Biochemist: A phenylalanine on a loop stands out in this mostly helical site on a carrier domain-containing protein from Actinomycetes. The target sequence is: MNASPENAPSADERVLAVLRRTTLEIVPEVAPNSFTPERTLSDLGCNSIDRAEIVTLTMEELDIAVPVHEFHQGMDIGTLAALMRKQL

The starting minibinder, our first working design, is: SLLDPGIRQELEDVIEYGYGVHDELAAEYAGNENAAASLGFLEDVLQDSEAFVQELVDATDQTAEEVNAAGRRLIATLKAFIAWVIAYIRHQ

Structure prediction before any mutation:
């Protein structure tokens, strides 16, 4: 009855899903429909502590390392997810 | 204050450690643009952490359990983030 495995998400979709889930766990005030590739985490109301926590937890779950300086540059969510996918 | 004195002390210690790391790496990697950008992010996190600790100290609308859980979460976040910054700057 349940889900078919042949519809597994792409690597891009996996990264975005982890990033989105982690963001909503850390900042529950974020409306789920506001998490879009063209926004930054700062646009969503995440302060620097929130962003540091989101990125470190997402990196830990995906077992990757993101260059710190790239995130500091105010990267939008879509670009951040692409950078994280490249580290897989 | 509802914030446990031991948790408050650990927060103050880890923030001070973070500023020490910032100053040491800024001097060691002077002129390195990626290090400077990374340390800018660290400084932002440390400044926001100081403000958040003051919010926990002043909290009146939360339980002691909630305040102290938030403090412990910040400690864990700061330790992980500072370690990531050090590792990145020293391995680039």
């Amino acid at each position: 009855m349940n889900a078919s495995p042949e519809n597994a998400p792409s690597a891009d979709e996996r990264v975005l899903a982890v990033l989105r889930r982690t963001t909503l766990e850390i900042v529950p005030e974020v409306a789920p429909n506001s998490f879009t590739p063209e926004r930054t985490l700062s646009d969503l109301g995440c302060n620097s502590i929130d962003r540091a926590e989101i990125v470190t937890l997402t990196m830990e779950e995906l077992d990757i390392a993101v260059p710190v300086h790239e995130f500091h540059q105010g990267m939008d969510i879509g670009t951040l997810a692409a950078l994280m996918r490249k580290q897989l | 204050s509802l914030l446990d004195p031991g948790i408050r002390q650990e927060l103050e210690d880890v923030i001070e450690y973070g500023y020490g790391v910032h100053d040491e790496l800024a001097a060691e990697y002077a002129g390195n643009e990626n290090a400077a950008a990374s340390l800018g992010f660290l400084e932002d996190v440390l400044q926001d952490s100081e403000a958040f600790v003051q919010e926990l100290v002043d909290a009146t609308d939360q339980t002691a359990e909630e305040v102290n859980a938030a403090g412990r979460r910040l400690i864990a976040t700061l330790k992980a983030f500072i370690a990531w910054v050090i590792a990145y700057i020293r391995h680039q």

Structural biologist: Its second and third helices face the target. All structures and binding effects here are computed, not measured, and may be mistaken.

Biochemist: Which way does changing the binder's phenylalanine 81 to aspartate shift affinity?

Structural biologist: Downward; predicted affinity drops sharply. Phe81, on the third helix, rests against the target's Ala52 and Thr56, and with aspartate no reliable bound arrangement emerges. Burying a charge in place of a nonpolar ring is probably costly.

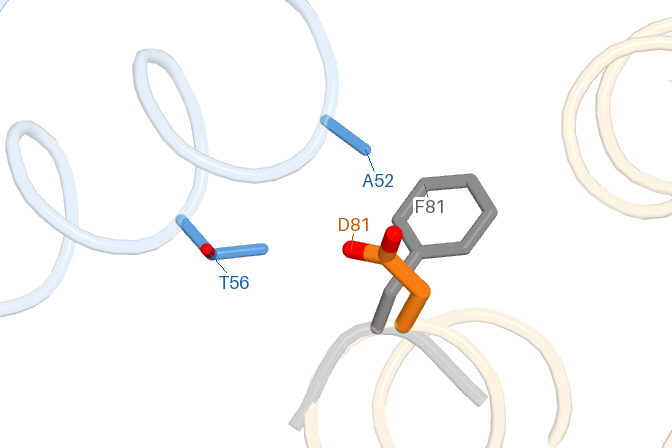
Phenylalanine 81 to aspartate is overlaid on the earlier pose, with the old side chain gray, the new one orange, and target Ala52 and Thr56 blue. Only one of the repeated predictions is pictured each time, with dashes for its possible hydrogen bonds; a bond that most other predictions lack is treated as absent in the text.

Biochemist: If we change tryptophan 84 to tyrosine, does binding suffer?

Structural biologist: No, it is predicted to hold about steady. Trp84 lies across the target's Val55, Thr56, Met59, Val66 and Val68 and hydrogen bonds to the Val66 backbone. Tyrosine meets only Met59 and Ala65, so that broad coverage seems dispensable. The working design keeps tryptophan.

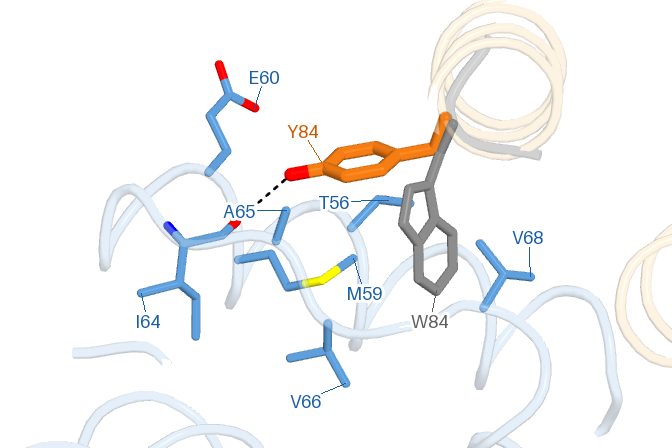
Tryptophan 84 to tyrosine is shown with target Thr56, Met59, Ala65, Val66 and Val68.

Biochemist: Suppose I change phenylalanine 41 to isoleucine. What happens to binding?

Structural biologist: Predicted binding increases, and this becomes the working design. This second-helix residue leaves the target's Arg51 and Ala52, keeps Phe71 and picks up His69. Elsewhere, binder Phe52 reaches target Ile49 and binder Thr77 reaches target Ala52, though some hydrogen bonding to target Ser48 goes. The benefit may come from the whole interface resettling.

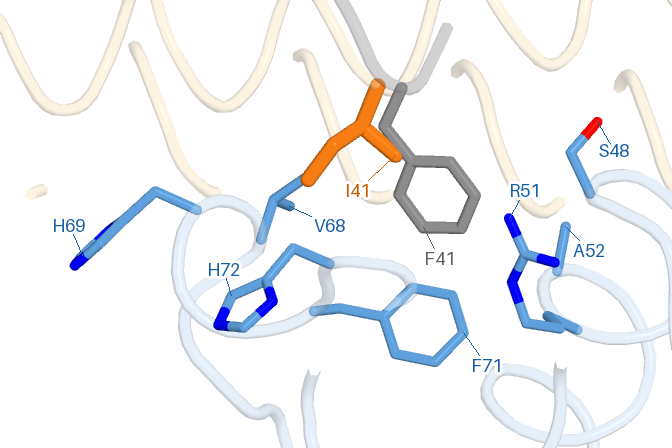
Phenylalanine 41 to isoleucine is shown with target Arg51, Ala52, His69 and Phe71.

Biochemist: If serine 38 to leucine is the only difference from the working design, does binding remain the same?

Structural biologist: No, it is expected to fall steeply. Ser38 sits against the target's Val68 and hydrogen bonds to the His69 backbone. The leucine design has no dependable placement, plausibly because leucine lacks the hydroxyl and needs more room.

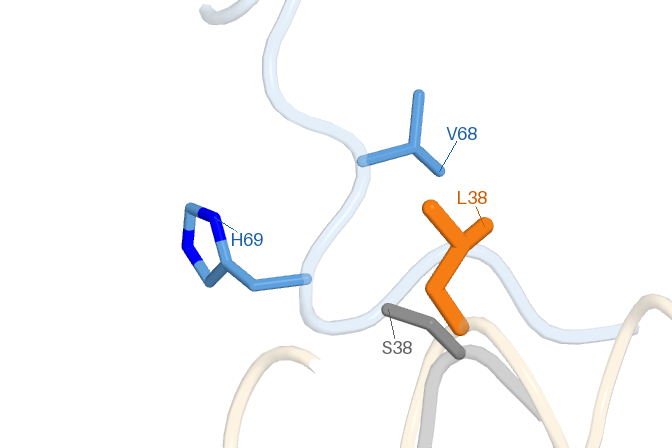
Serine 38 to leucine appears beside target Val68 and His69.

Biochemist: Does serine 38 to threonine, with isoleucine 41 to phenylalanine, outperform the working design?

Structural biologist: No, it is predicted to underperform badly. Thr38 only grazes the target's His69 and loses the backbone hydrogen bond, while Phe41 regains target Arg51 and Ala52. Threonine's extra methyl may misplace its hydroxyl, but phenylalanine already ranks below isoleucine in this background, so both changes may contribute.

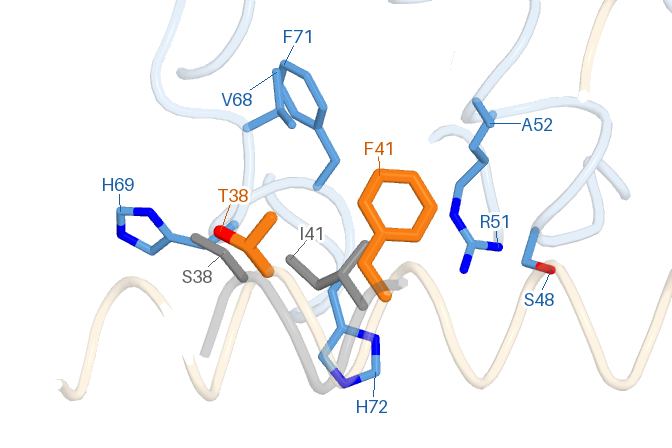
Serine 38 to threonine and isoleucine 41 to phenylalanine appear with target Arg51, Ala52, Val68, His69 and Phe71.

Biochemist: Where does affinity go with serine 38 to histidine plus valine 45 to histidine?

Structural biologist: Far downward, by prediction. Ser38 normally holds the target's His69 backbone and Val45 nestles against target Ser48, but the histidines give no convincing complex. Either ring could crowd the second helix's approach; their effects cannot be separated.

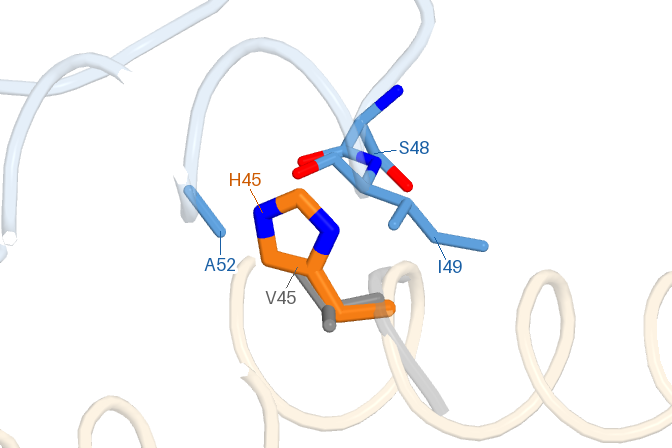
Valine 45 to histidine is overlaid on the earlier pose, near target Ser48, Ile49 and Ala52.

Biochemist: Would binding suffer on changing tryptophan 84 to alanine?

Structural biologist: Yes, modelled binding suffers. Tryptophan covers the target's nonpolar patch around Met59, Val68 and Phe71, whereas alanine just brushes Val68. Since tyrosine is tolerated, the position seems to need some hydrophobic bulk, more than a methyl offers.

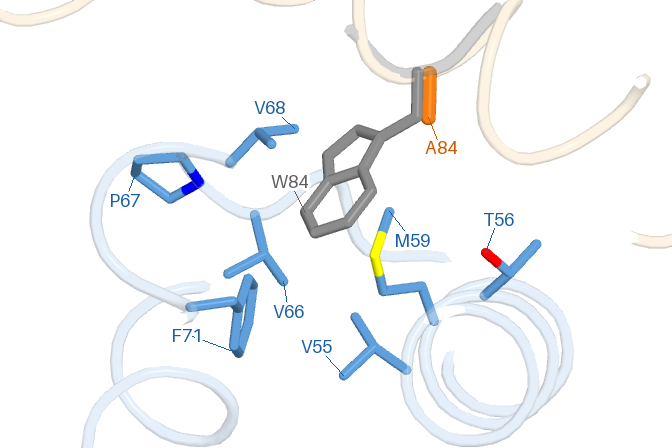
Tryptophan 84 to alanine is drawn with target Val55, Met59, Val66, Val68 and Phe71.

Biochemist: Say I change valine 85 to arginine. What does binding do?

Structural biologist: It is predicted to decrease greatly. Val85 touches the target's Val68, and the arginine design cannot be placed with any certainty. A long, charged side chain probably fits poorly against that hydrophobic residue.

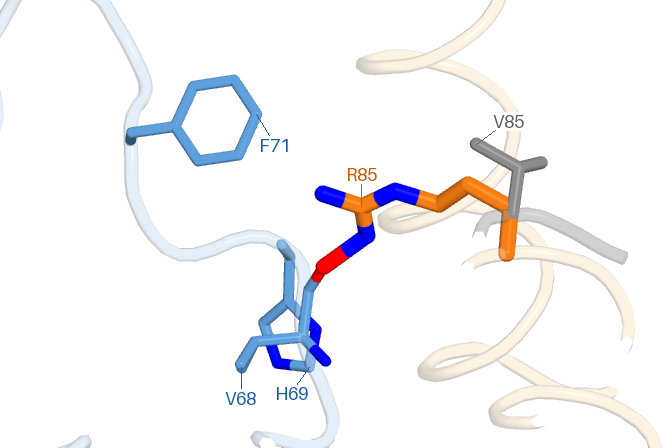
Valine 85 to arginine is shown near target Val68, His69 and Phe71.

Biochemist: With tyrosine 88 to methionine as the sole difference, is binding the same?

Structural biologist: No, computed binding decreases. Tyr88 lies along the target's Pro67, Val68 and His69, hydrogen bonding to the histidine. Methionine shifts toward Ala65 and Val66 without that bond, and binder Ile41 trades target His69 and Phe71 for Val68. Losing a polar anchor may loosen this end.

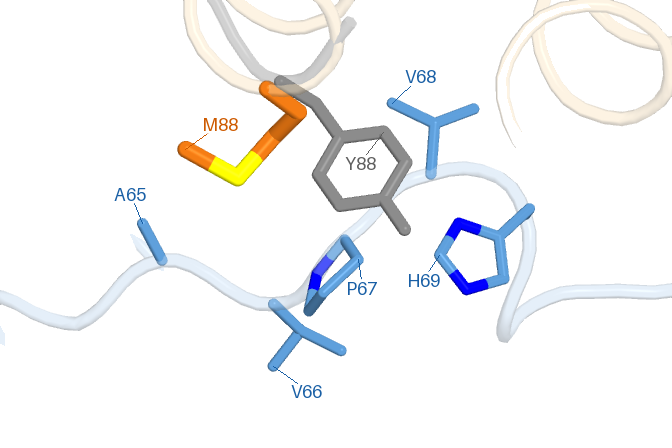
Tyrosine 88 to methionine appears alongside target Ala65 through His69.

Biochemist: Does aspartate 48 to histidine, together with tyrosine 88 to leucine, beat the working design?

Structural biologist: No, its predicted binding is far weaker. The binder's Asp48 hydrogen bonds to the target's Ser48 and touches Ile49, while Tyr88 bonds to target His69. No trustworthy pose remains, perhaps because both ends of the interface are disturbed, though neither change can be singled out.

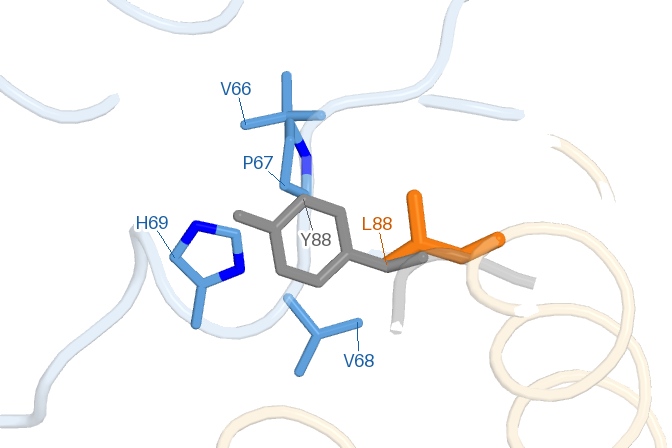
Tyrosine 88 to leucine is drawn with target Val66 through His69.

Biochemist: In which direction do phenylalanine 52 to leucine and tryptophan 84 to leucine move affinity?

Structural biologist: Neither; predicted affinity is about unchanged, so the working design stays. The binder's Leu52 still meets target Ile49. Leu84 keeps target Met59 and Val68 but gives up tryptophan's wider reach and hydrogen bond. Leucine may cover the essential part of that patch.

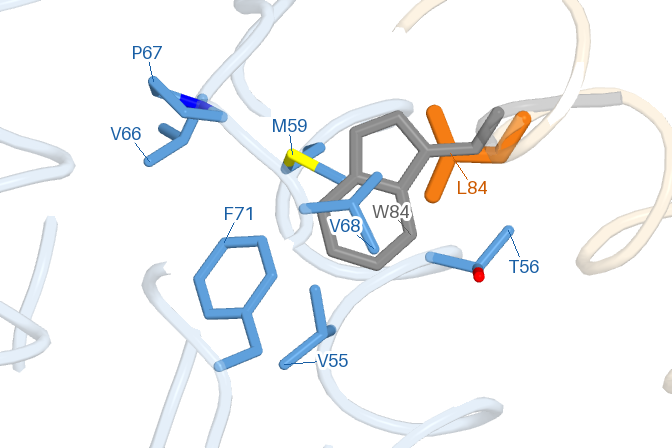
Tryptophan 84 to leucine is shown with target Val55, Thr56, Met59, Val66 and Val68.

Biochemist: Would changing aspartate 48 to glutamate hurt binding?

Structural biologist: No, it is expected to stay roughly level. Glutamate preserves the hydrogen bond to target Ser48 and the contact with Ile49, and adds Asn47, while binder Asp44 loses its backbone bond to that serine. Either acid seems to serve, and aspartate stays.

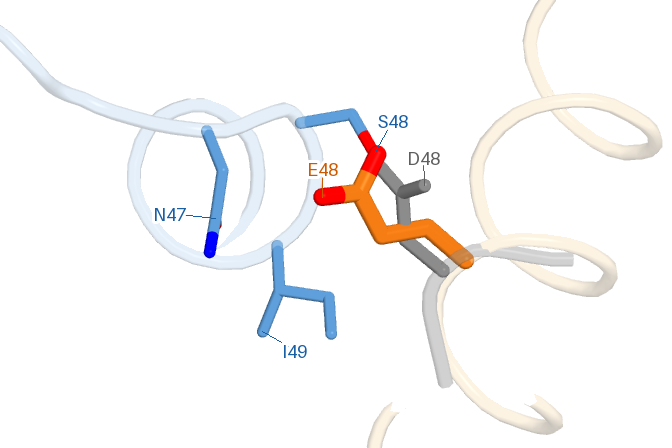
Aspartate 48 to glutamate appears with target Asn47, Ser48 and Ile49.

Biochemist: What happens if I combine tryptophan 84 to leucine with tyrosine 88 to serine?

Structural biologist: Predicted binding increases, and both changes enter the working design. Leu84 again settles on target Met59 and Val68. Ser88 touches Val68 and hydrogen bonds to its backbone, replacing tyrosine's bond to target His69. Binder Asp48 also recovers its bond to the target's Ser48 backbone. Smaller side chains may let the helix sit closer, but the credit belongs to the pair.

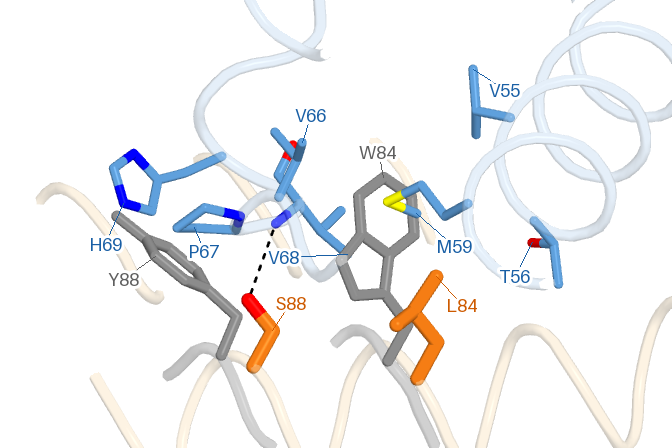
Tryptophan 84 to leucine and tyrosine 88 to serine appear with target Met59, Pro67, Val68 and His69.

Biochemist: If isoleucine 41 to phenylalanine is now the only difference, does binding remain the same?

Structural biologist: No, it is predicted to increase, and the working design takes phenylalanine. The ring keeps isoleucine's contacts with target Val68 and Phe71 and extends to Arg51 and Ala52, while binder Asn34 gains a hydrogen bond to target His69. The earlier preference is reversed, possibly because Leu84 and Ser88 alter how the ring fits.

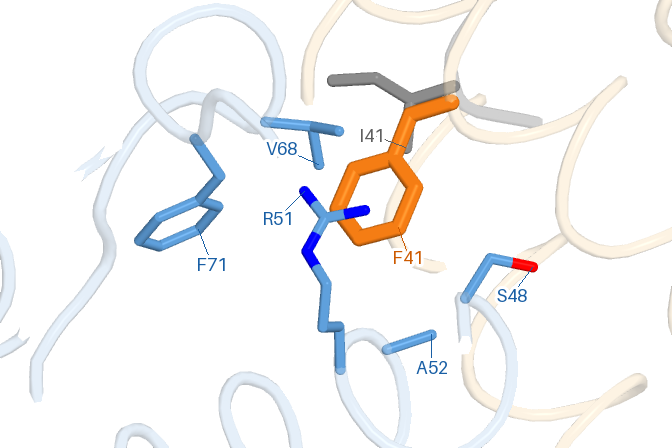
Isoleucine 41 to phenylalanine is drawn with target Arg51, Ala52, Val68 and Phe71.

Biochemist: Does valine 45 to phenylalanine outperform that design?

Structural biologist: No, it underperforms in the predictions. The backbone hydrogen bond to target Ser48 survives, but the side chain moves from that serine to Ile49 and Ala52. Contacts also form elsewhere, so contacts alone don't explain the decline.

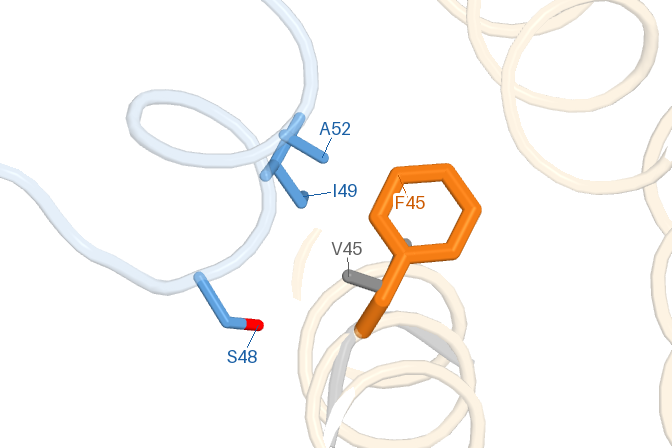
Valine 45 to phenylalanine is shown beside target Ser48, Ile49 and Ala52.

Biochemist: How does affinity shift with serine 49 to leucine and phenylalanine 81 to isoleucine?

Structural biologist: Downward; the predicted drop is large. The binder's Leu49 engages target Ile49, which serine hardly reaches, but Ile81 keeps only target Ala52 and loses Val68. Binder Asn34, Phe41 and Leu74 also lose interactions. A smaller residue at 81 and a larger one at 49 might each unsettle the fit.

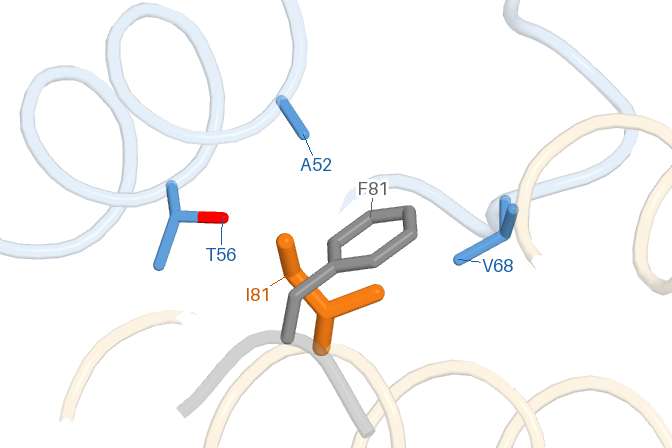
Phenylalanine 81 to isoleucine appears with target Ala52, Thr56 and Val68.

Biochemist: If we change lysine 79 to arginine, does binding suffer?

Structural biologist: No, modelled binding holds about steady. Neither side chain makes lasting contact with the target, and the charge is conserved. Lysine stays.

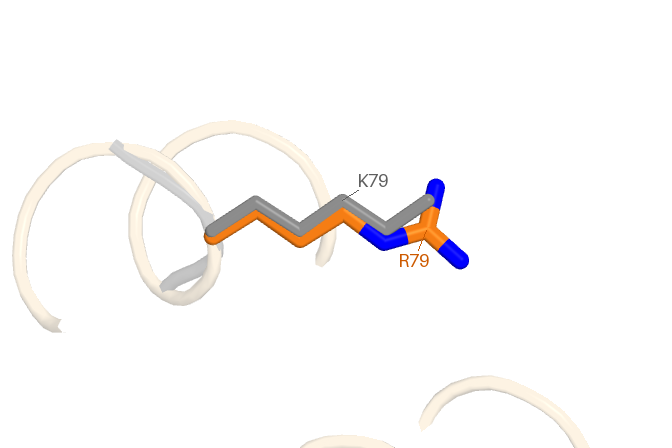
Lysine 79 to arginine is shown with no target residue close enough to draw.

Biochemist: Which design is best overall?

Structural biologist: The one with Leu84 and Ser88, and with Phe41 as in the start. It ranks far above the starting design in predicted binding, and its interface is modelled with confidence. Its sequence is: SLLDPGIRQELEDVIEYGYGVHDELAAEYAGNENAAASLGFLEDVLQDSEAFVQELVDATDQTAEEVNAAGRRLIATLKAFIALVIASIRHQ

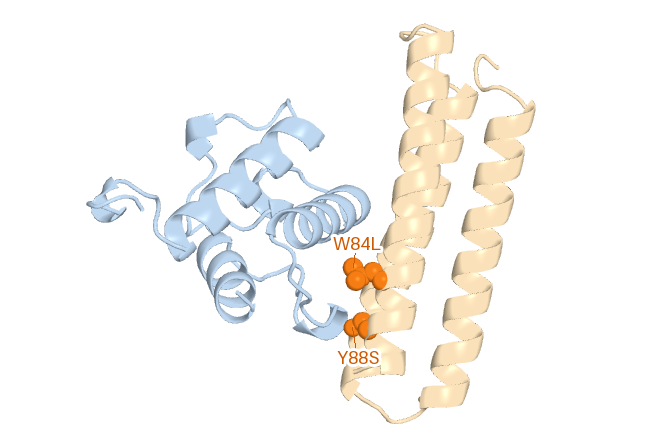
The whole complex shows the target in pale blue and the binder in pale orange, with the changed side chains, Leu84 and Ser88, as orange spheres.

Biochemist: So what does this target want from a binder?

Structural biologist: The predictions favor a hydrophobic cluster around the target's Val68. Binder Phe41 and Phe81 bridge from there to target Ala52, Leu84 reaches target Met59, and Val85 sits alongside. Position 84 accepts several sizeable side chains, and whether 41 prefers phenylalanine or isoleucine depends on the residues at 84 and 88.

Around that cluster they favor hydrogen bonds: small serines at 38 and 88 for the target's His69 and Val68 backbones, the latter paired with Leu84, and an acid at 48 for target Ser48. The best design also retains Arg73's salt bridge to target Glu53, though no change tests it. The predictions argue against charge at 81 or 85, anything larger than serine at 38, a bulky ring at 45, and trimming 84 to alanine.